Q: The target is a HEAT repeat protein from Actinomycetes, possibly just one domain of it: MADDPDARVRIAAFHALSCDRCKSDSCAPGPDRVLEPALHHLSSDPDPQVRLRAAELVGKFAHSDARAVAALKASHTKDPSPAVRKKAGWYAPGGTIYERTAPPAP

The starting binder is a nanobody, numbered sequentially rather than by an antibody scheme: EVQLVESGGGVVQPGGSLRLSCVASRILSRGSSMAWYRQTPGNQRDWLATINYYGISYYADSVKGRFTVSRDNAKNTVYLQMNSLRPEDTALYYCRDTLRGYWGQGTLVTVSS

Computed backbone of the complex, before any changes:
């Protein structure tokens, strides 16, 4: 559940919405069902380990969604955890992972 | 269910300012991030800004420096201060509870000379 007190349960809750335990197409989440919970937890989760994992998930959208870029930049500069700041920086523009995962030019 | 009501839209000249408000019908949870979007006819809604419960905010590049999001948790209200408005800012503006996915009905902003 996205608001569960256990951080690992919070991450697993929105991941479970995409798992094959759900029947048919009605359970298949769109990109916003993954990105929006990840953005929320990156900006708001009290546990820095949850915010670290959220940064990785948000980073998957850094080349396609402006919210992802803006959130990663904010976490890179403002997160109270040095580890979260560092991780977010890898996925933000200019970061090592961001550059390595850039799509080919059209 | 949370209902969100936007207000403060109107007609303004280029270079002008407006302040939008979004009032929630119930107390927003501590985990709620609130966002502003806008939409022009025939286009998808564009994300503009997000603010978390603790006041940490981030912005789309197109509005950074001109728009400021803030919140008053005691009033269940989120604000969007829009400065240096341009004709391309003409749109229907929505607020959104990003955790629960609720949308408001929108408030129209028209920037024309």
């Amino acid at each position: 559940m996205a608001d569960d007190p256990d951080a690992r349960v919070r991450i697993a809750a929105f991941h479970a919405l995409s798992c094959d335990r759900c029947k048919s197409d009605s359970c298949a989440p769109g990109p916003d069902r993954v990105l929006e919970p990840a953005l929320h937890h990156l900006s708001s989760d009290p546990d820095p380990q949850v915010r670290l994992r959220a940064a990785e998930l948000v980073g998957k959208f850094a080349h396609s969604d402006a919210r992802a870029v803006a959130a990663l930049k904010a976490s890179h500069t403002k997160d109270p955890s040095p580890a979260v700041r560092k991780k977010a920086g890898w996925y933000a523009p200019g970061g090592t992972i961001y550059e390595r995962t850039a799509p080919p030019a059209p | 269910e949370v209902q969100l009501v936007e207000s403060g839209g109107g007609v303004v000249q280029p270079g002008g300012s407006l302040r939008l408000s979004c009032v929630a019908s119930r107390i927003l949870s501590r985990g709620s991030s609130m966002a502003w979007y806008r939409q022009t006819p025939g286009n998808q809604r564009d994300w503009l800004a997000t603010i978390n419960y603790y006041g940490i905010s981030y912005y789309a590049d197109s509005v950074k420096g001109r728009f400021t999001v803030s919140r008053d948790n005691a009033k269940n209200t989120v604000y969007l201060q829009m400065n240096s408005l341009r004709p391309e800012d003409t749109a229907l503006y929505y607020c959104r509870d990003t955790l629960r996915g609720y949308w408001g009905q929108g408030t129209l902003v028209t920037v024309s000379s």

How does it sit on the target?

A: It lies against a helical surface. Binder G31 in CDR1 hydrogen-bonds through its backbone to target H40. In CDR2, N52 hydrogen-bonds to the backbone of target S43, and Y58 rests on target A70 and A71. In CDR3, R96 forms a salt bridge with target E36, and L99 leans on H40. From the framework, Y37 hydrogen-bonds to target R67, while W47 covers target A66, R67 and A70.

All structures and binding effects here are computed, not measured. Each variant is built on the baseline, the best design up to that point, and compared with it.

Q: Binder S33 in CDR1 only grazes target H40, S43 and S44, and Y59 in CDR2 grazes target A70. Should I expect S33H+Y59M to boost binding?

A: No, expect a decline. The variant has no reliable pose. Histidine may be too bulky for position 33, but its effect can't be separated from that of Y59M.

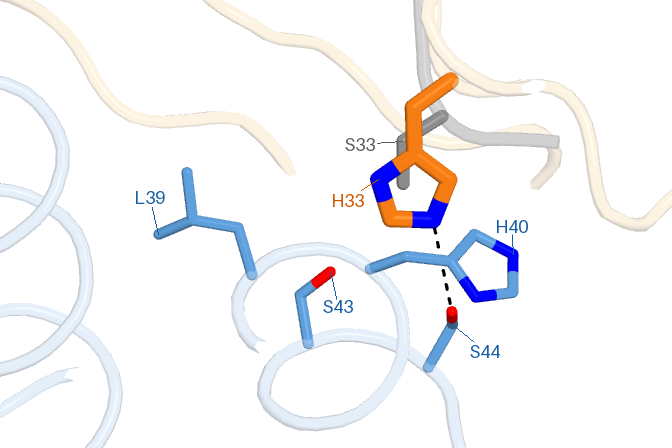
S33H near target L39, H40, S43 and S44, with the old side chain gray, the new one orange and target residues blue. Throughout, dashed lines are the polar contacts of just the one model drawn; only those that persist from model to model count as bonds in the text.

Q: Binder G31 has its backbone bond to target H40, and Y58 lies on target A70 and A71. Would G31N+Y58Q be preferred over the baseline?

A: No, the baseline is predicted to bind better. The variant's placement is uncertain. Polar glutamine is plausibly a poor cover for alanine methyl groups, though losing glycine's flexibility could also matter.

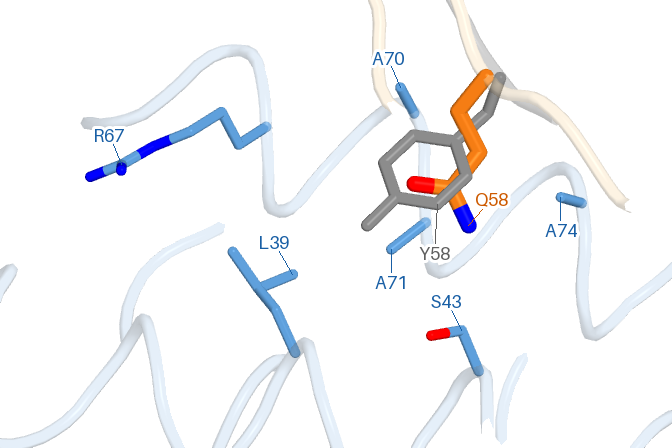
Y58Q beside target L39, S43, R67, A70, A71 and A74.

Q: Binder L99 in CDR3 leans on target H40. Is predicted binding preserved with L99F?

A: Yes, essentially preserved. Phenylalanine keeps H40 and also reaches target D3, with no clear benefit. The position seems to accept either hydrophobic side chain, and the baseline keeps leucine.

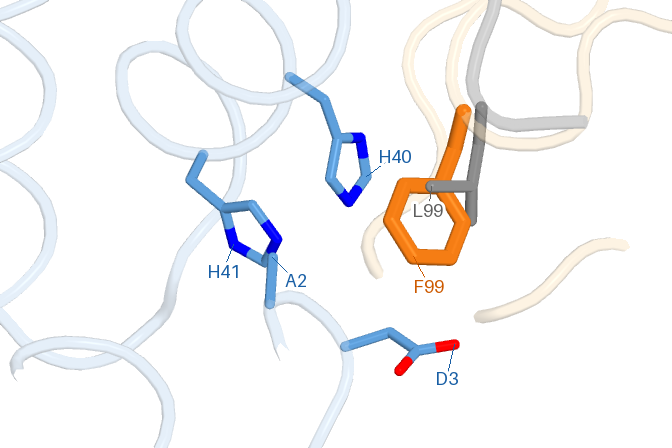
L99F with target A2, D3, H40 and H41.

Q: Binder S33 sits lightly against target H40, S43 and S44, and Y54 in CDR2 just brushes S44. What happens to binding with S33Y+Y54N?

A: It probably deteriorates. No dependable pose emerges. As with histidine, a ring at 33 may crowd the target helix, although Y54N could share the blame.

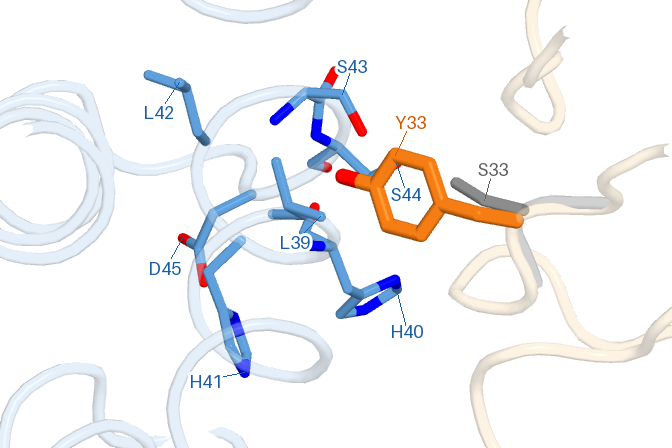
S33Y laid onto the earlier design's pose, near target L39, H40, S43 and S44.

Q: Does predicted binding survive S33T alone, in place of that serine's faint contact with target H40, S43 and S44?

A: Yes, and it improves. Threonine both hydrogen-bonds to H40 and presses against it, and binder N52 gains a hydrogen bond to S44. The added methyl probably fills a small gap and steadies the hydroxyl. S33T joins the baseline.

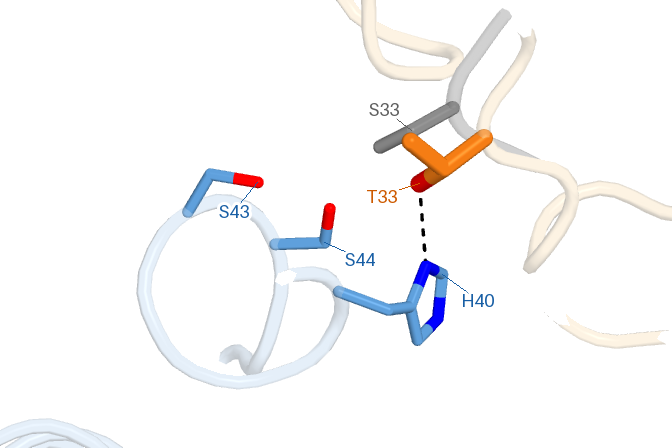
S33T with target H40, S43 and S44.

Q: Binder T33 now bonds to and rests on target H40, while Y58 covers target A70 and A71. Should I expect T33S+Y58T to boost binding?

A: No, expect a steep decline. The model can't place this variant with confidence. It undoes the threonine gain, and the short side chain at 58 probably leaves the alanines uncovered too.

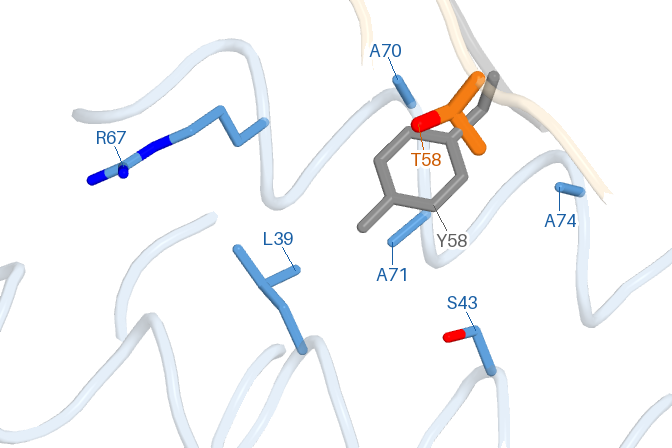
Y58T near target L39, S43, R67, A70, A71 and A74.

Q: Would T33S+Y54F be preferred over the baseline, where binder T33 holds target H40 and Y54 skims target S44?

A: No, the baseline is predicted to bind far better. The variant lacks a settled pose. Losing threonine's methyl is a likely contributor, but the cost of removing the Y54 hydroxyl isn't isolated.

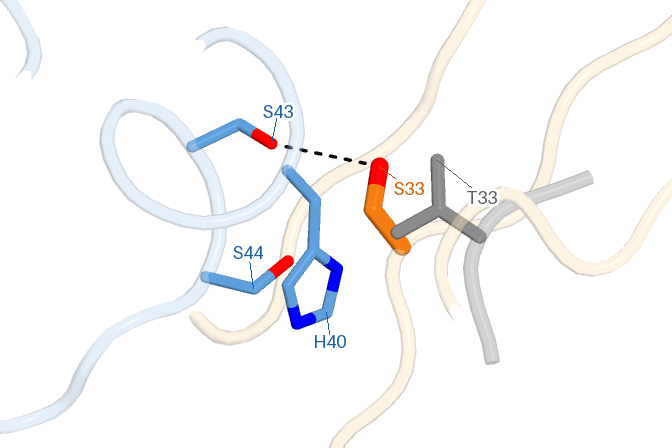
T33S beside target H40, S43 and S44.

Q: Binder N52 hydrogen-bonds to target S44 and the backbone of S43. Is predicted binding preserved with N52R?

A: No, it's greatly reduced. No trustworthy pose remains. Position 52 lies close against the helix, where there is probably no room for a long, charged arginine.

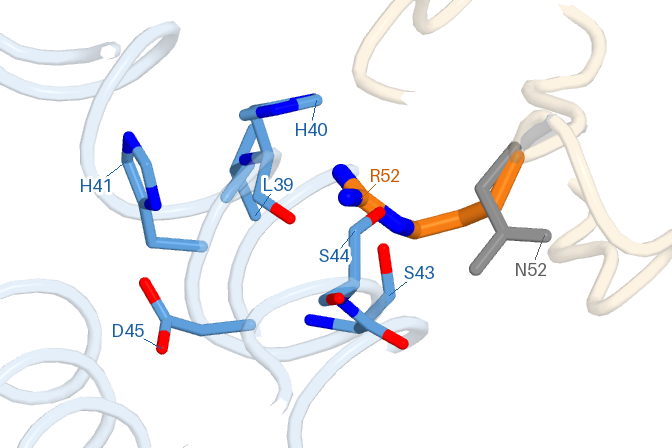
N52R laid onto the earlier design's pose, near target L39, H40, S43 and S44.

Q: Besides binder N52 bonding to target S43 and S44, T98 in CDR3 lightly touches target E36. What happens to binding with N52F+T98N?

A: It probably deteriorates sharply. The pose is again uncertain. A rigid ring at 52 fits the same crowding explanation as arginine, while the contribution of T98N is unknown.

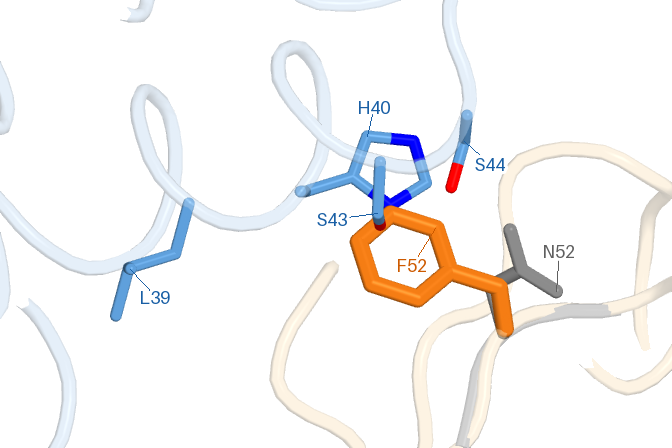
N52F laid onto the earlier design's pose, near target L39, H40, S43 and S44.

Q: Does predicted binding survive T33S+Y58M intact, given binder T33's hold on target H40 and Y58's on target A70 and A71?

A: No, it weakens greatly. There is no reliable pose to inspect. Methionine is hydrophobic but offers no flat face, which may matter, though the return to serine confounds the comparison.

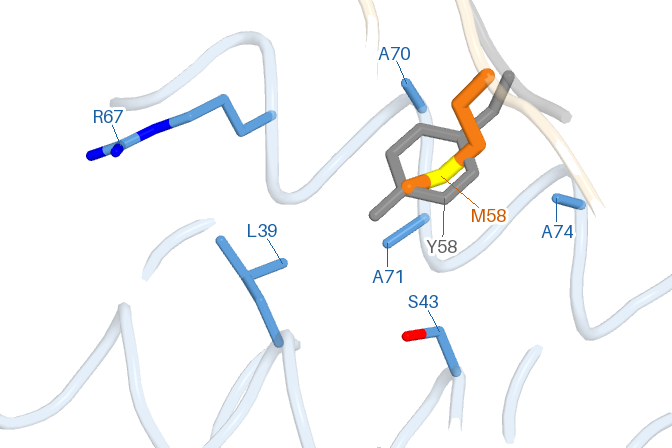
Y58M near target L39, S43, R67, A70, A71 and A74.

Q: Should I expect Y58L by itself to boost binding, with leucine replacing the ring over target A70 and A71?

A: No, expect a large decline. The variant has no convincing placement, and this time position 58 alone is responsible. Hydrophobicity apparently isn't enough. Alanines leave a shallow surface on a helix, which a broad ring probably covers better than a branched chain.

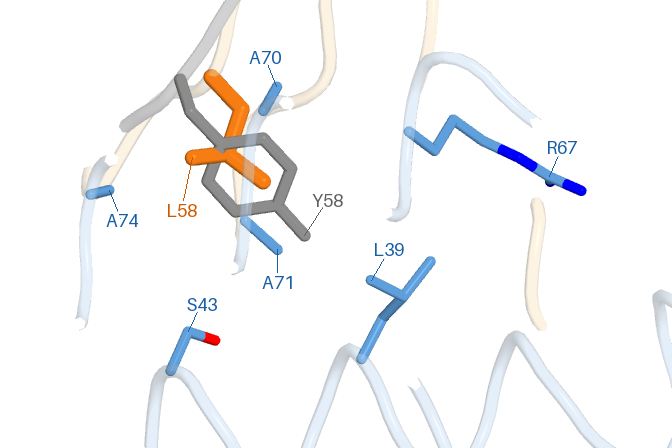
Y58L beside target L39, S43, R67, A70, A71 and A74.

Q: Binder I56 in CDR2 hardly reaches target S43, and T98 hardly reaches target E36. Would I56M+T98S be preferred over the baseline?

A: Yes, it's predicted to bind better. Methionine settles against S43, while serine still only brushes E36. The longer, flexible chain at 56 offers a plausible explanation, but neither replacement is tested alone. Both enter the baseline.

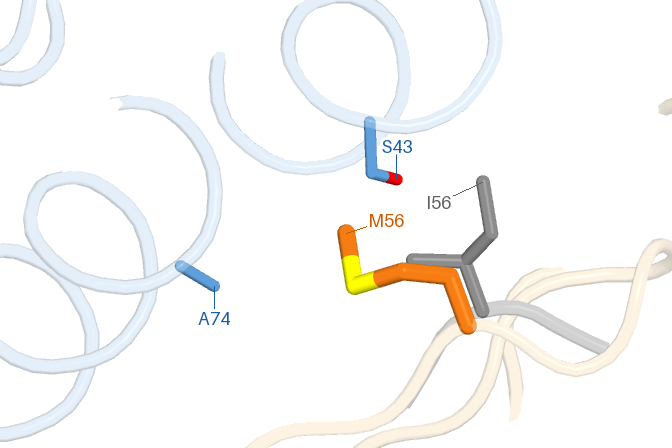
I56M with target S43 and A74.

Q: Is predicted binding preserved with Y58K, again replacing the tyrosine on target A70 and A71?

A: No, it's much reduced. The model finds no firm pose. Lysine lacks the ring and brings a positive charge to a nonpolar patch near target R67, both probably unfavorable.

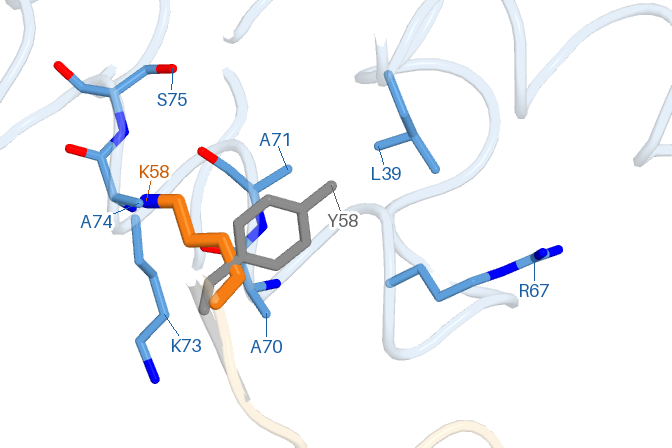
Y58K laid onto the earlier design's pose, near target R67, A70, A71, K73 and A74.

Q: What happens to binding with Y58F, which removes just the hydroxyl from the ring on target A70 and A71?

A: It probably deteriorates. The pose holds, however: phenylalanine still covers both alanines, and binder M56 gains contact with target A74. The ring thus seems enough to position the binder, but the contacts don't explain tyrosine's advantage here.

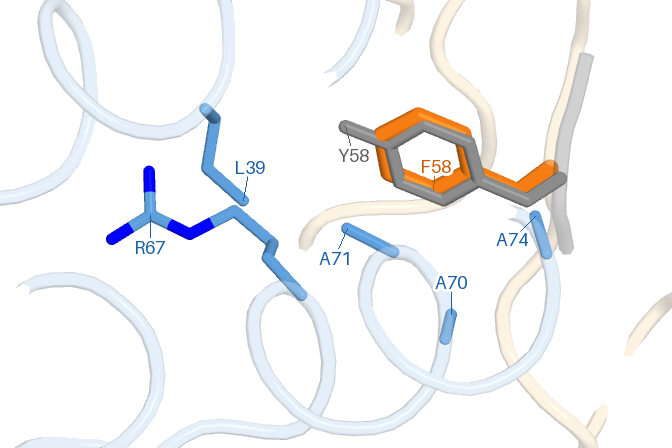
Y58F with target L39, R67, A70, A71 and A74.

Q: Binder M56 rests on target S43, and S98 grazes target E36. Does predicted binding survive M56I+S98G intact?

A: No, it weakens considerably. Isoleucine leaves S43 and only skims target K78, while glycine stays marginally near E36. Binder G31 regains its backbone bond to target H40, but N52 loses its bond to target S44 and L99 loses contact with target P37. Shorter reach at 56 and a looser CDR3 could both contribute.

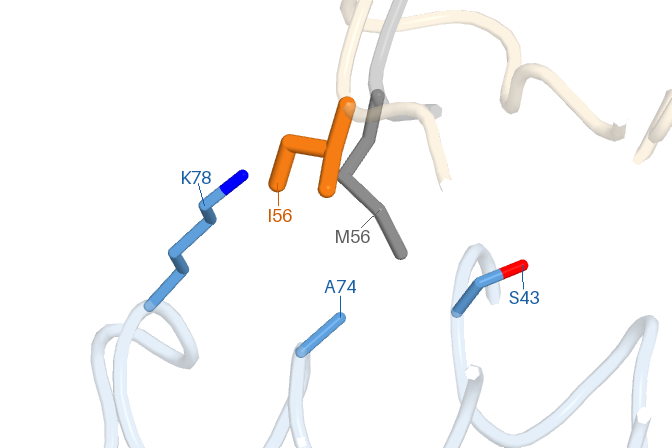
M56I with target S43, A74 and K78.

Q: In the baseline, binder G31 only brushes target H40, and N52 bonds to target S43 and S44. Should I expect G31R+N52G to boost binding?

A: Yes, a boost is likely. Arginine lies against target P46. Glycine scarcely touches the serines, but binder T33 gains hydrogen bonds to both and to the H40 backbone. These gains come despite binder W47 leaving target A66, L99 leaving target P37, and R96 losing a salt bridge with target D32.

Removing the side chain at 52 may let the helix nestle closer to T33, which would fit the poor showing of arginine and phenylalanine there. The credit can't be divided, and both replacements are carried forward.

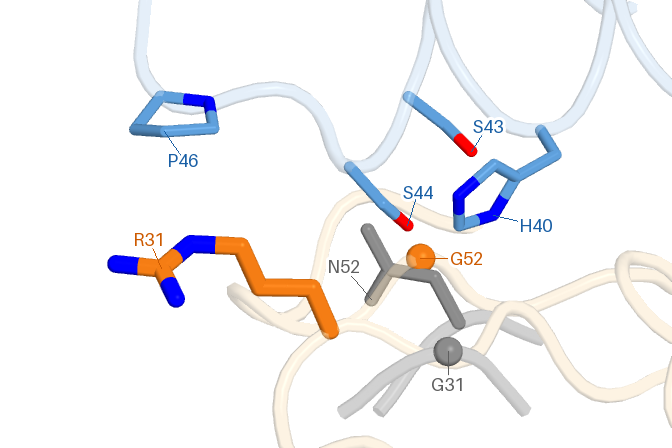
N52G and G31R with target H40, S43, S44 and P46.

Q: Binder S98 now hydrogen-bonds to target E36 and sits against it. Would S98R be preferred over the baseline?

A: No, the baseline is predicted to bind better. Arginine does form a salt bridge with E36 and touches target L39, and binder M56 reaches target S75. But the new positive charge lands close to target R67, and binder T33 loses its bond to target S43. Repulsion and that disturbance probably outweigh the salt bridge.

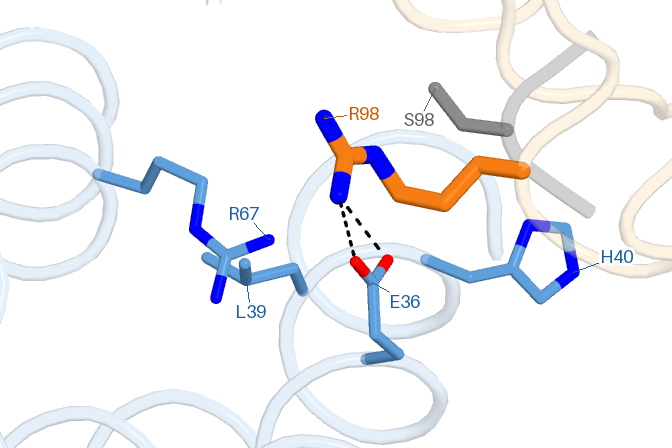
S98R with target E36, L39, H40 and R67.

Q: Binder S32 in CDR1 makes only glancing contact with target H40 and S44. Is predicted binding preserved with S32P?

A: Yes, essentially preserved. Proline touches the same residues just as lightly. Binder L99 regains target P37, while T33 and M56 lose their contacts with target S43, and S98 loses its bond to target E36. The contacts don't explain why this comes out even. The baseline keeps serine.

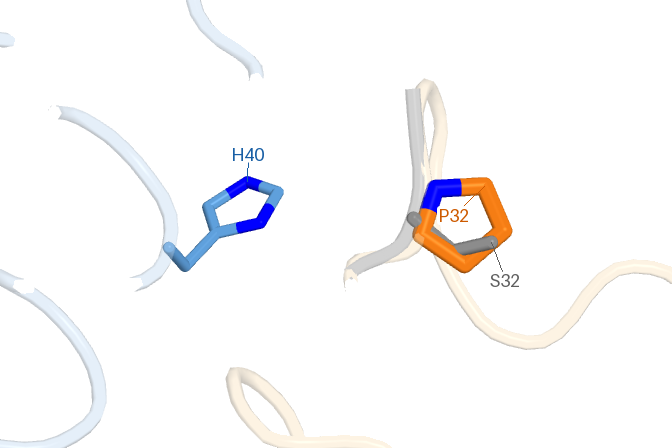
S32P beside target H40.

Q: Binder Y58 now spans target A70, A71 and A74, and S98 bonds to and rests on target E36. What happens to binding with Y58F+S98T?

A: It probably stays level. Phenylalanine keeps the alanines and adds target L39, and binder M56 reaches target S75. Threonine touches E36 without the hydrogen bond, and binder T33 loses its bond to the target H40 backbone. Extra packing may offset the lost bonds. Since both the baseline and the accompanying replacement differ from the earlier Y58F variant, the milder result has no single clear cause. Neither replacement is kept.

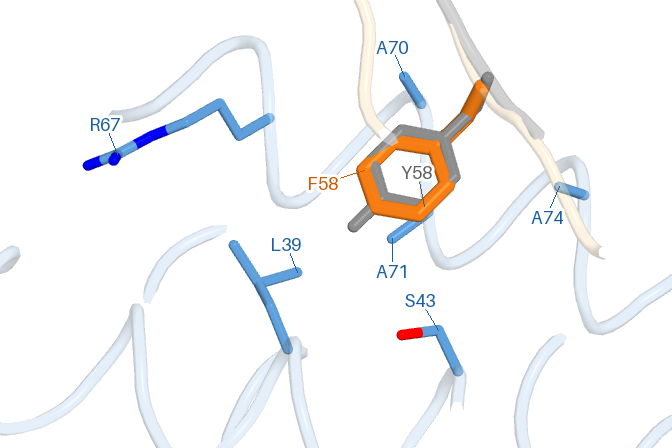
Y58F with target L39, S43, R67, A70, A71 and A74.

Q: Which design comes out best overall?

A: The one carrying G31R+S33T+N52G+I56M+T98S: EVQLVESGGGVVQPGGSLRLSCVASRILSRRSTMAWYRQTPGNQRDWLATIGYYGMSYYADSVKGRFTVSRDNAKNTVYLQMNSLRPEDTALYYCRDSLRGYWGQGTLVTVSS

It is predicted to bind far better than the starting design, with a confidently modelled interface.

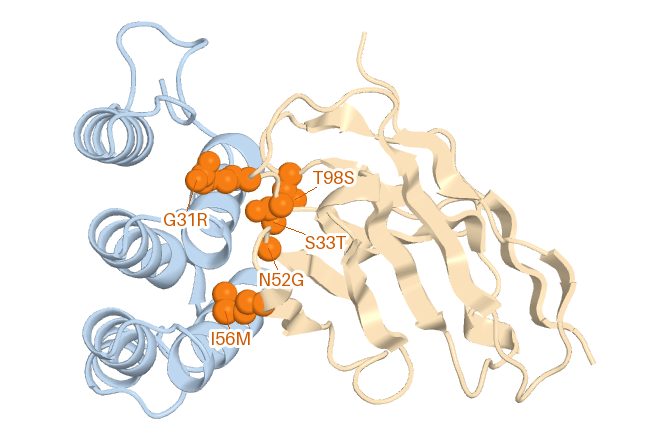
The whole final complex, with the target pale blue, the binder pale orange and side chains that differ from the start as orange spheres.

Q: What does this target want from a binder?

A: The predictions favor a close, polar fit against target H40, S43 and S44. Threonine at binder position 33 hydrogen-bonds to all of them and is the one replacement shown to help by itself. Nearby, the favored design has glycine at 52 and arginine at 31, the latter on target P46, though these are supported only as a pair. Binder Y53 bonds to target S44 through its backbone, and Y54 lies on S44 and P46.

Over target A70, A71 and A74, the predictions favor an aromatic ring at 58, with tyrosine the safer choice. Methionine at 56 spans target S43 and A74, though its gain comes together with serine at 98. Framework Y37 and W47 hold target R67 throughout the comparison of first and final designs, but are never varied.

At target E36, the favored arrangement is a salt bridge from binder R96 with a small hydroxyl-bearing residue at 98. Either leucine or phenylalanine at 99 serves against target H40.

The predictions argue against bulky side chains at 52, non-aromatic residues at 58, and a positive charge at 98 near target R67. Rings at 33 and glycine at 98 also look unfavorable, although they appear only alongside other replacements.